Biochemist: The target is a carbohydrate binding protein from Xanthomonadales. Its sequence is: MPLRTALLLALALAGTASAKEIRLKNAGFEEPATVHDPVGGWRASQHSGEDSYEFTTVGDVFAKGKRSFRLTRLKEQVFGSLDQSIPAAQLAGHKIEYRFQLRSEDVGPQGFHAYINFTAATGDLLQQIRGEDVTGTVDKWKTFTVTTTVPHDVQQVIIGLSLLDKGTVWIDDVSVRTLDDAKPAKPPKPAKGKGIFIP

The starting minibinder is: MTEKEVLELLRKDFEDLKKHYGEDHEITKTFRKILERVEKVLEKDEELDPADYVIRIIYLYDKEKGRYVTFTVIIRKKDREFVFGNL

Structure prediction before any mutation:
Amino acid sequence: MPLRTALLLALALAGTASAKEIRLKNAGFEEPATVHDPVGGWRASQHSGEDSYEFTTVGDVFAKGKRSFRLTRLKEQVFGSLDQSIPAAQLAGHKIEYRFQLRSEDVGPQGFHAYINFTAATGDLLQQIRGEDVTGTVDKWKTFTVTTTVPHDVQQVIIGLSLLDKGTVWIDDVSVRTLDDAKPAKPPKPAKGKGIFIP
Amino acid sequence: MTEKEVLELLRKDFEDLKKHYGEDHEITKTFRKILERVEKVLEKDEELDPADYVIRIIYLYDKEKGRYVTFTVIIRKKDREFVFGNL
């Protein structure tokens, strides 16, 4: 390898030293369905009611590898979603980028969007960061991103995809990475000296 | 949306849970107890002030379909009472 090429590679690697790719389950949708999960490693869900969504992976449309995720709403329903959870320890205090490739066909006005949910140890939804709404037809693979800073009081970071109307979306090549060093946690507030509860 | 409207949504959800899981399933029995408690406190016709509530998402696994059924619930901050609804 020429010296200039080796130097440029070293600078490129050093330039990404603070950025960290987060391991995701089945991010490229190459794994087969199981009897329990139509999309392996991901949680497929819909609003309660009649079975209205098809969650599947397909081999005829993909951006990378040999398969992509396809989500279609077949009957009237509020939403259908695909998500997975990341323990917050890897992400707390970091600015993160959630990225994916998308195609769509005839998505209705309520659209599709990605989301990042922050949940507390209690299970409470602390915050949702909502990505760009997608409607209609996107007939070539397009990159979408959702960027946010992860708070320190989060137990789980949930990355997700949601279809709220008729139509079909294809998703591929999902990634999450940190973009910077973690911000320091804020110091604990001093105790007020009351409110001690003994049962 | 009002507390009364949330209550009607919860009643509909409970009927669906009974149909899907049966009355004796632990999920159905748990939801019944929550609904009974909520019925005692949800009476307002006023729009909910979102600042008084937190949201929790409940996922029930449906093994026959290989997917989850999602309920979005509202919990009153003041006393942590459940105020349920599929929003």

Where does it sit?

Structural biologist: Along the target's strand from Arg43 to Gln46 and nearby loops. Binder Tyr68 and Thr70 pair backbones with that strand, while binder Arg56 and Arg80 form salt bridges with target Asp124. All structures and outcomes here are computed predictions, unverified by measurement.

Biochemist: Give me a call on I55F, Y59D, K65R and T70D: keep, cut, or indifferent?

Structural biologist: Cut; predicted binding worsens greatly, with no reliable pose. Binder Tyr59 originally hydrogen-bonds to target Arg43, and binder Thr70 rests against target Phe79. Burying aspartates there may be costly, but no mutation is isolated.

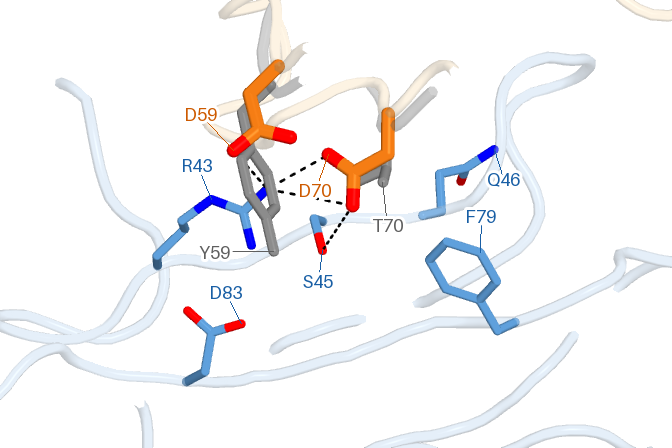
T70D and Y59D near target Arg43 and Phe79, with old side chains gray, new ones orange and target residues blue. In every panel, a dashed line is a polar contact in that particular model; some don't hold up in repeat predictions, and the text doesn't count them.

Biochemist: Is the Y61V, I75L, L87A variant predicted to bind more tightly than the starting design?

Structural biologist: Yes, far more tightly in the model, making it the incumbent. Binder position 61 loses its hydrogen bond to target His36, but binder Arg56 gains one to target Gly123's backbone, and binder Arg80 settles against target Thr122. A better fit at that loop may explain the gain.

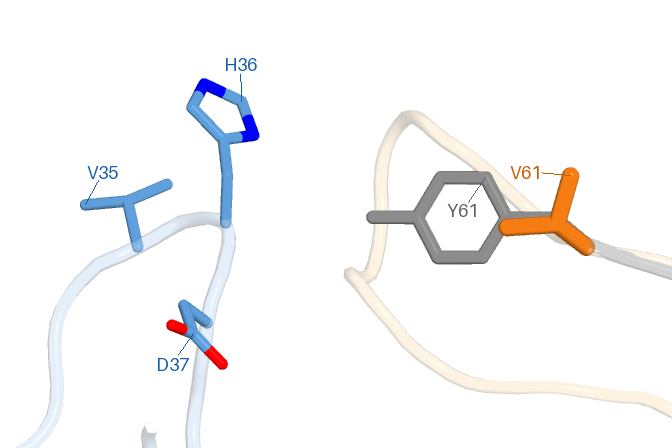
Y61V beside target Val35, His36 and Asp37.

Biochemist: Do L17Q, R67F and Y68V improve predicted binding?

Structural biologist: No, they make it much worse, and the model cannot place the binder confidently. The incumbent's Arg67 hydrogen-bonds to target Gln46 and Tyr53, which a phenylalanine side chain cannot do. Valine probably also covers target Arg43 and Ser45 less well than tyrosine.

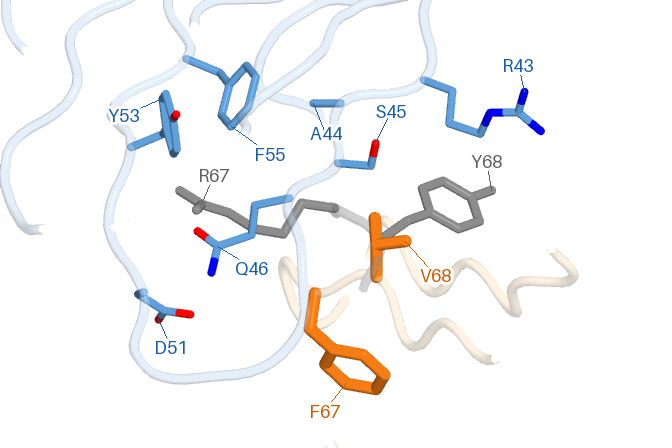
R67F and Y68V laid onto the incumbent's pose, near target Arg43, Gln46 and Tyr53.

Biochemist: Is the V61K, T72P, F82K variant expected to hold on as well as before?

Structural biologist: Yes, about as well by prediction, so the incumbent stays. Binder Lys61 and Pro72 only graze the target, and Lys82 makes no lasting contact. A hydrogen bond to target Ser48 appears, while those to target Gly123 and Gln46 vanish.

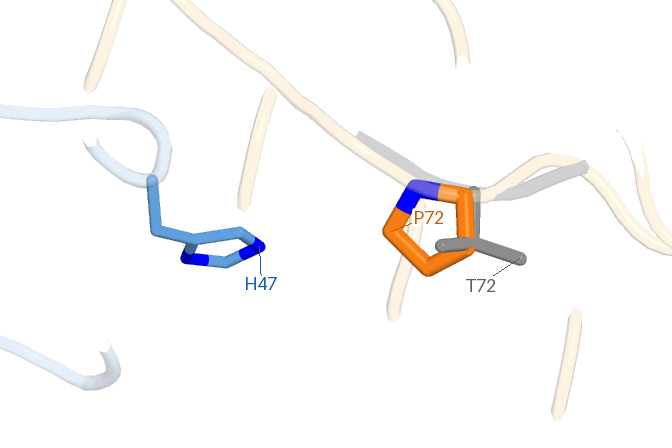
T72P beside target His47.

Biochemist: What's the verdict on L17I, I55M and F71Y?

Structural biologist: Unfavorable: far weaker predicted binding, without a dependable pose. In the incumbent, binder Leu17 lies against target Ser48, and binder Ile55 pairs backbones with target Leu125. Flexible methionine may support that pairing less well than beta-branched isoleucine.

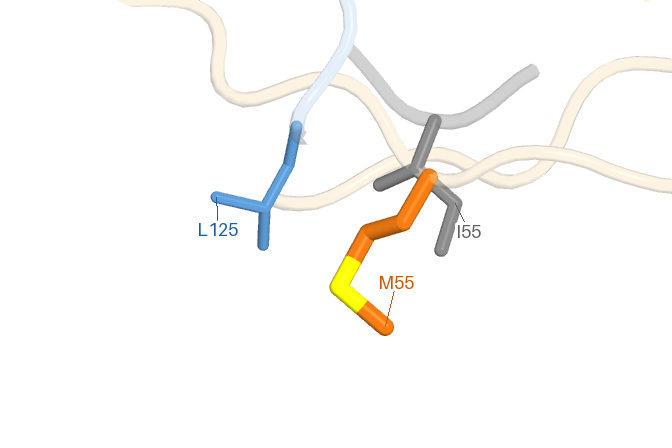
I55M beside target Leu125.

Biochemist: Your call on R56E, E64L, K65I and T70Q?

Structural biologist: Cut; modelled binding worsens sharply, and the pose is uncertain. Binder Arg56 and Lys65 normally form salt bridges with target Asp124 and Asp51, respectively. Reversing one charge and removing the other probably suits those acidic loops poorly.

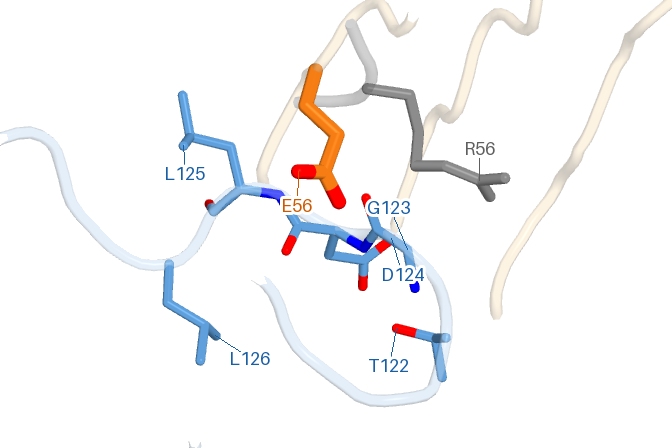
R56E laid onto the incumbent's pose, near target Thr122, Gly123 and Asp124.

Biochemist: Does the D13N, Y68R, F71A variant bind more tightly than the incumbent in the model?

Structural biologist: No, it is predicted to bind far less tightly, with no clear placement. The incumbent's Asp13 hydrogen-bonds to target His47 and Ser48, and its Tyr68 lies against target Arg43, where another arginine could be repelled.

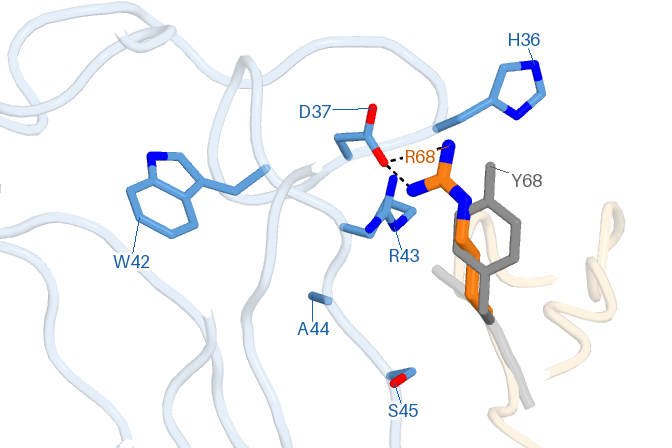
Y68R near target Arg43, Ala44 and Ser45.

Biochemist: Do D13N, Y68F and R80I improve computed binding?

Structural biologist: No, the prediction is much worse. Binder Phe68 keeps the tyrosine's contacts, but Asn13 loses the hydrogen bonds to target His47 and Ser48, and binder Ile80 loses the salt bridge to target Asp124. Those polar losses seem the likelier causes.

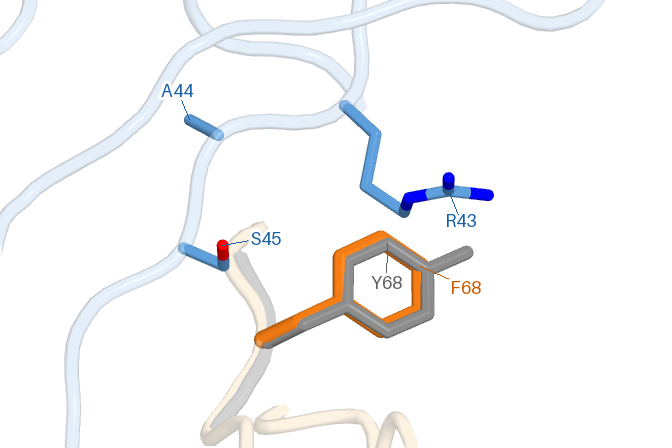
Y68F beside target Arg43, Ala44 and Ser45.

Biochemist: With D16S, Y59D, R67V and R80K, does the modelled binder still hold on as well?

Structural biologist: No, its predicted hold is far weaker, and its position unresolved. Valine probably cannot match binder Arg67's reach to target Tyr53 and Phe55. Y59D also removes the ring lying against target Arg43, so blame may be shared.

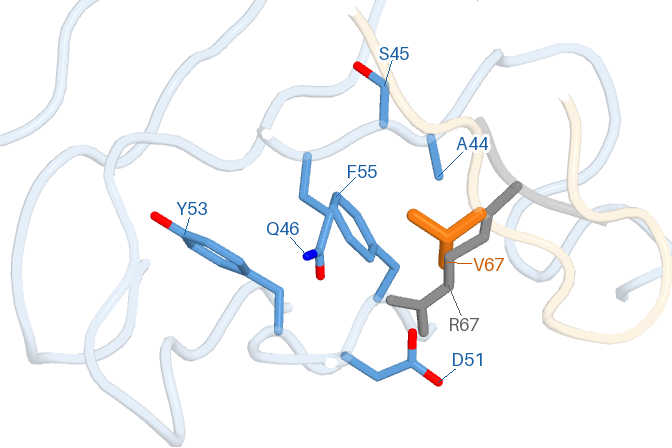
R67V near target Ala44, Tyr53 and Phe55.

Biochemist: What's the verdict on H20Q, Y21W, E64Q and R80V?

Structural biologist: Unfavorable: much weaker computed binding, with no trustworthy pose. The incumbent's His20 hydrogen-bonds to target Asp51, and its Arg80 pairs with target Asp124. Valine cannot supply that charge, which may contribute.

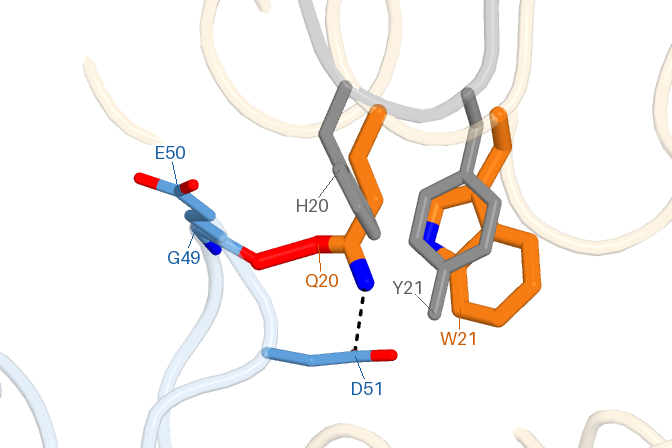
H20Q and Y21W near target Gly49, Glu50 and Asp51.

Biochemist: Keep, cut, or indifferent on I57M, Y59Q, Y68D and T70Y?

Structural biologist: Cut; expected binding falls steeply, and no convincing complex emerges. Both binder tyrosines against target Arg43 are gone, and a bulky ring replacing binder Thr70 may crowd target Ser45 and Phe79.

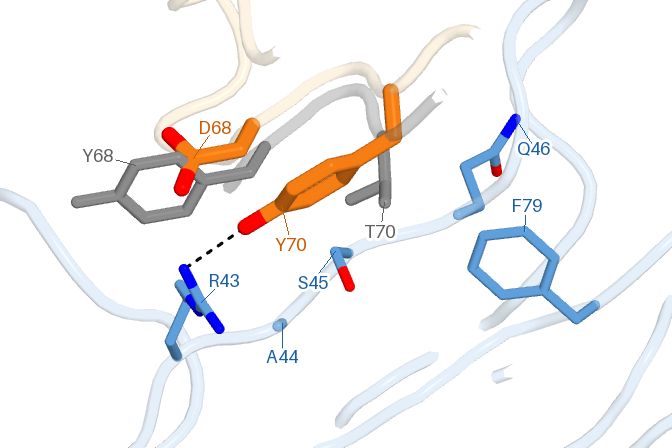
T70Y and Y68D near target Arg43, Ser45 and Phe79.

Biochemist: Is the H20N, Y68D, R80G variant predicted to bind more tightly than the incumbent?

Structural biologist: No, far less tightly in the model, which leaves its placement in doubt. Aspartate lacks binder Tyr68's broad surface for target Arg43. Glycine forfeits the salt bridge to target Asp124 and may loosen the binder's helix.

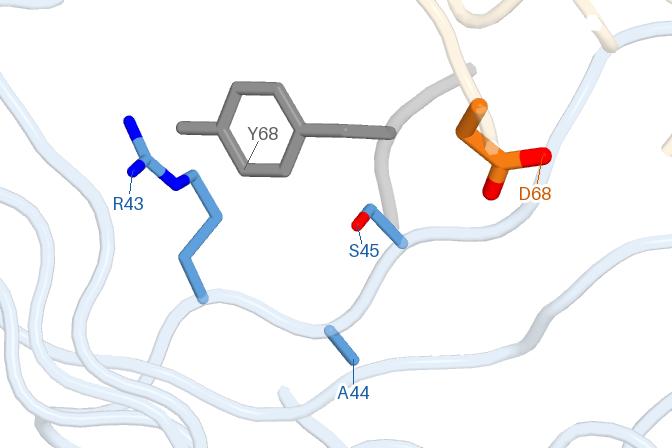
Y68D laid onto the incumbent's pose, beside target Arg43, Ala44 and Ser45.

Biochemist: Do E43G, Y53S and A87L improve modelled binding?

Structural biologist: No, predicted binding is far worse, with no settled pose. Binder Glu43 and Tyr53 have no persistent target contacts to lose, and binder Ala87 only brushes target Thr122. The contacts don't explain this trial.

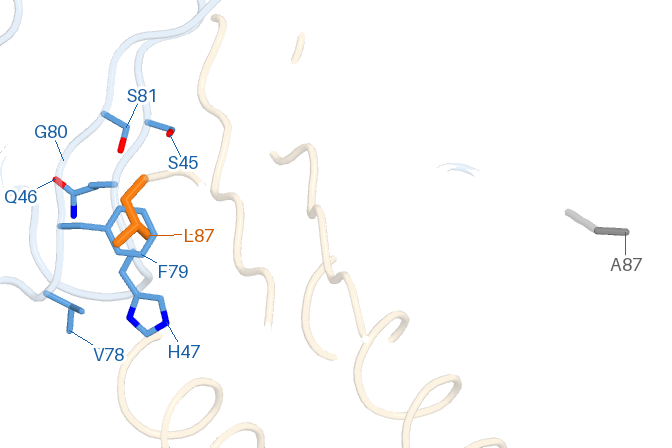
A87L laid onto the incumbent's pose, with target Gln46, His47 and Phe79.

Biochemist: Is the H20N, Y53S, T72P, A87L variant expected to hold on as well as before?

Structural biologist: Yes, and even better by prediction; it becomes the incumbent. Binder Asn20 trades histidine's hydrogen bond with target Asp51 for bonds to the backbone of target Ser48 and Gly49, and binder Asp16 now hydrogen-bonds to that serine too. Binder Pro72 skims target Phe197, while binder Ser53 and Leu87 make no lasting contact. The short amide plausibly suits this loop, but each mutation also appears in a flat or losing trial, so the combination seems to matter.

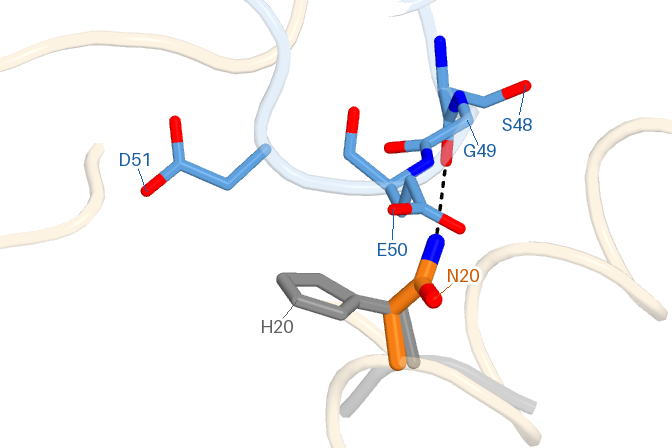
H20N beside target Ser48, Gly49, Glu50 and Asp51.

Biochemist: What's the verdict on D16E, V38T, K63P and N86E?

Structural biologist: Unfavorable: weaker predicted binding. Binder Glu16 still touches target Ser48 but loses the hydrogen bond, perhaps through its extra length. Binder Glu64 loses its backbone bond to target His36, possibly because of the neighboring proline. Binder Arg67 swaps its salt bridge with target Asp51 for a hydrogen bond to target Gln46.

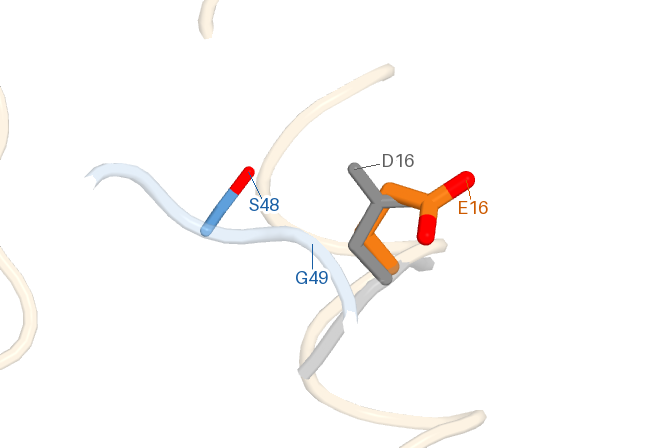
D16E beside target Ser48 and Gly49.

Biochemist: Give me a call on P50N, V54N, E64L and F71S.

Structural biologist: Cut; computed binding worsens greatly, leaving no credible pose. The incumbent's Val54 rests on target Asp124, while its Phe71 hardly reaches target His47. Polar replacements might destabilize the binder's own strands, though the contacts cannot establish that.

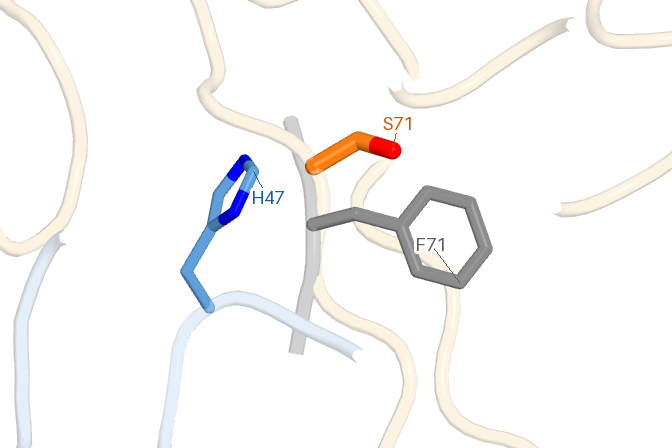
F71S beside target His47.

Biochemist: Which design comes out best overall?

Structural biologist: The one carrying H20N, Y53S, Y61V, T72P and I75L, with position 87 back to leucine. It is predicted to bind far better than the start, with a confidently modelled interface.

Its sequence is: MTEKEVLELLRKDFEDLKKNYGEDHEITKTFRKILERVEKVLEKDEELDPADSVIRIIYLVDKEKGRYVTFPVILRKKDREFVFGNL

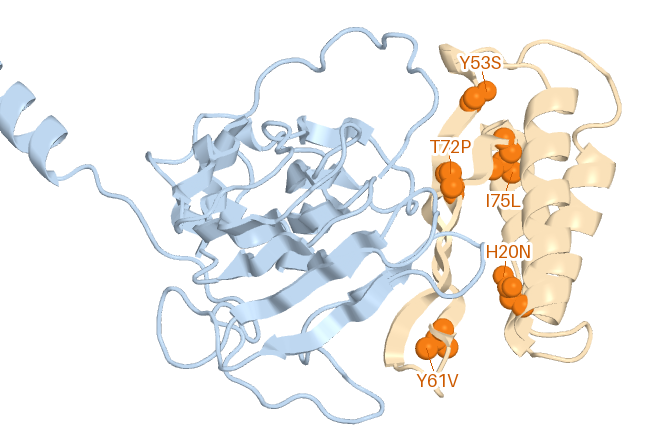
The whole final complex, with the target pale blue, the binder pale orange and side chains that differ from the start as orange spheres.

Biochemist: So what does this target want from a binder?

Structural biologist: The predictions favor strands that pair with its backbone: binder Tyr68 and Thr70 with target Ala44 and Gln46, and binder Ile55 with target Leu125. They favor aromatic rings at binder positions 59 and 68 against target Arg43, and a compact threonine at binder position 70.

The acidic loops appear to want positive partners: binder Arg56 and Arg80 for target Asp124, and binder Lys65 and Arg67 for target Asp51. Around target Ser48, the model prefers short hydrogen-bonding side chains, as in binder Asp13, Asp16 and Asn20.

Because the mutations come in groups, these preferences are inferences. The predictions argue against removing the interface arginines, putting charges in place of those rings, or giving binder position 70 a bulky or acidic side chain.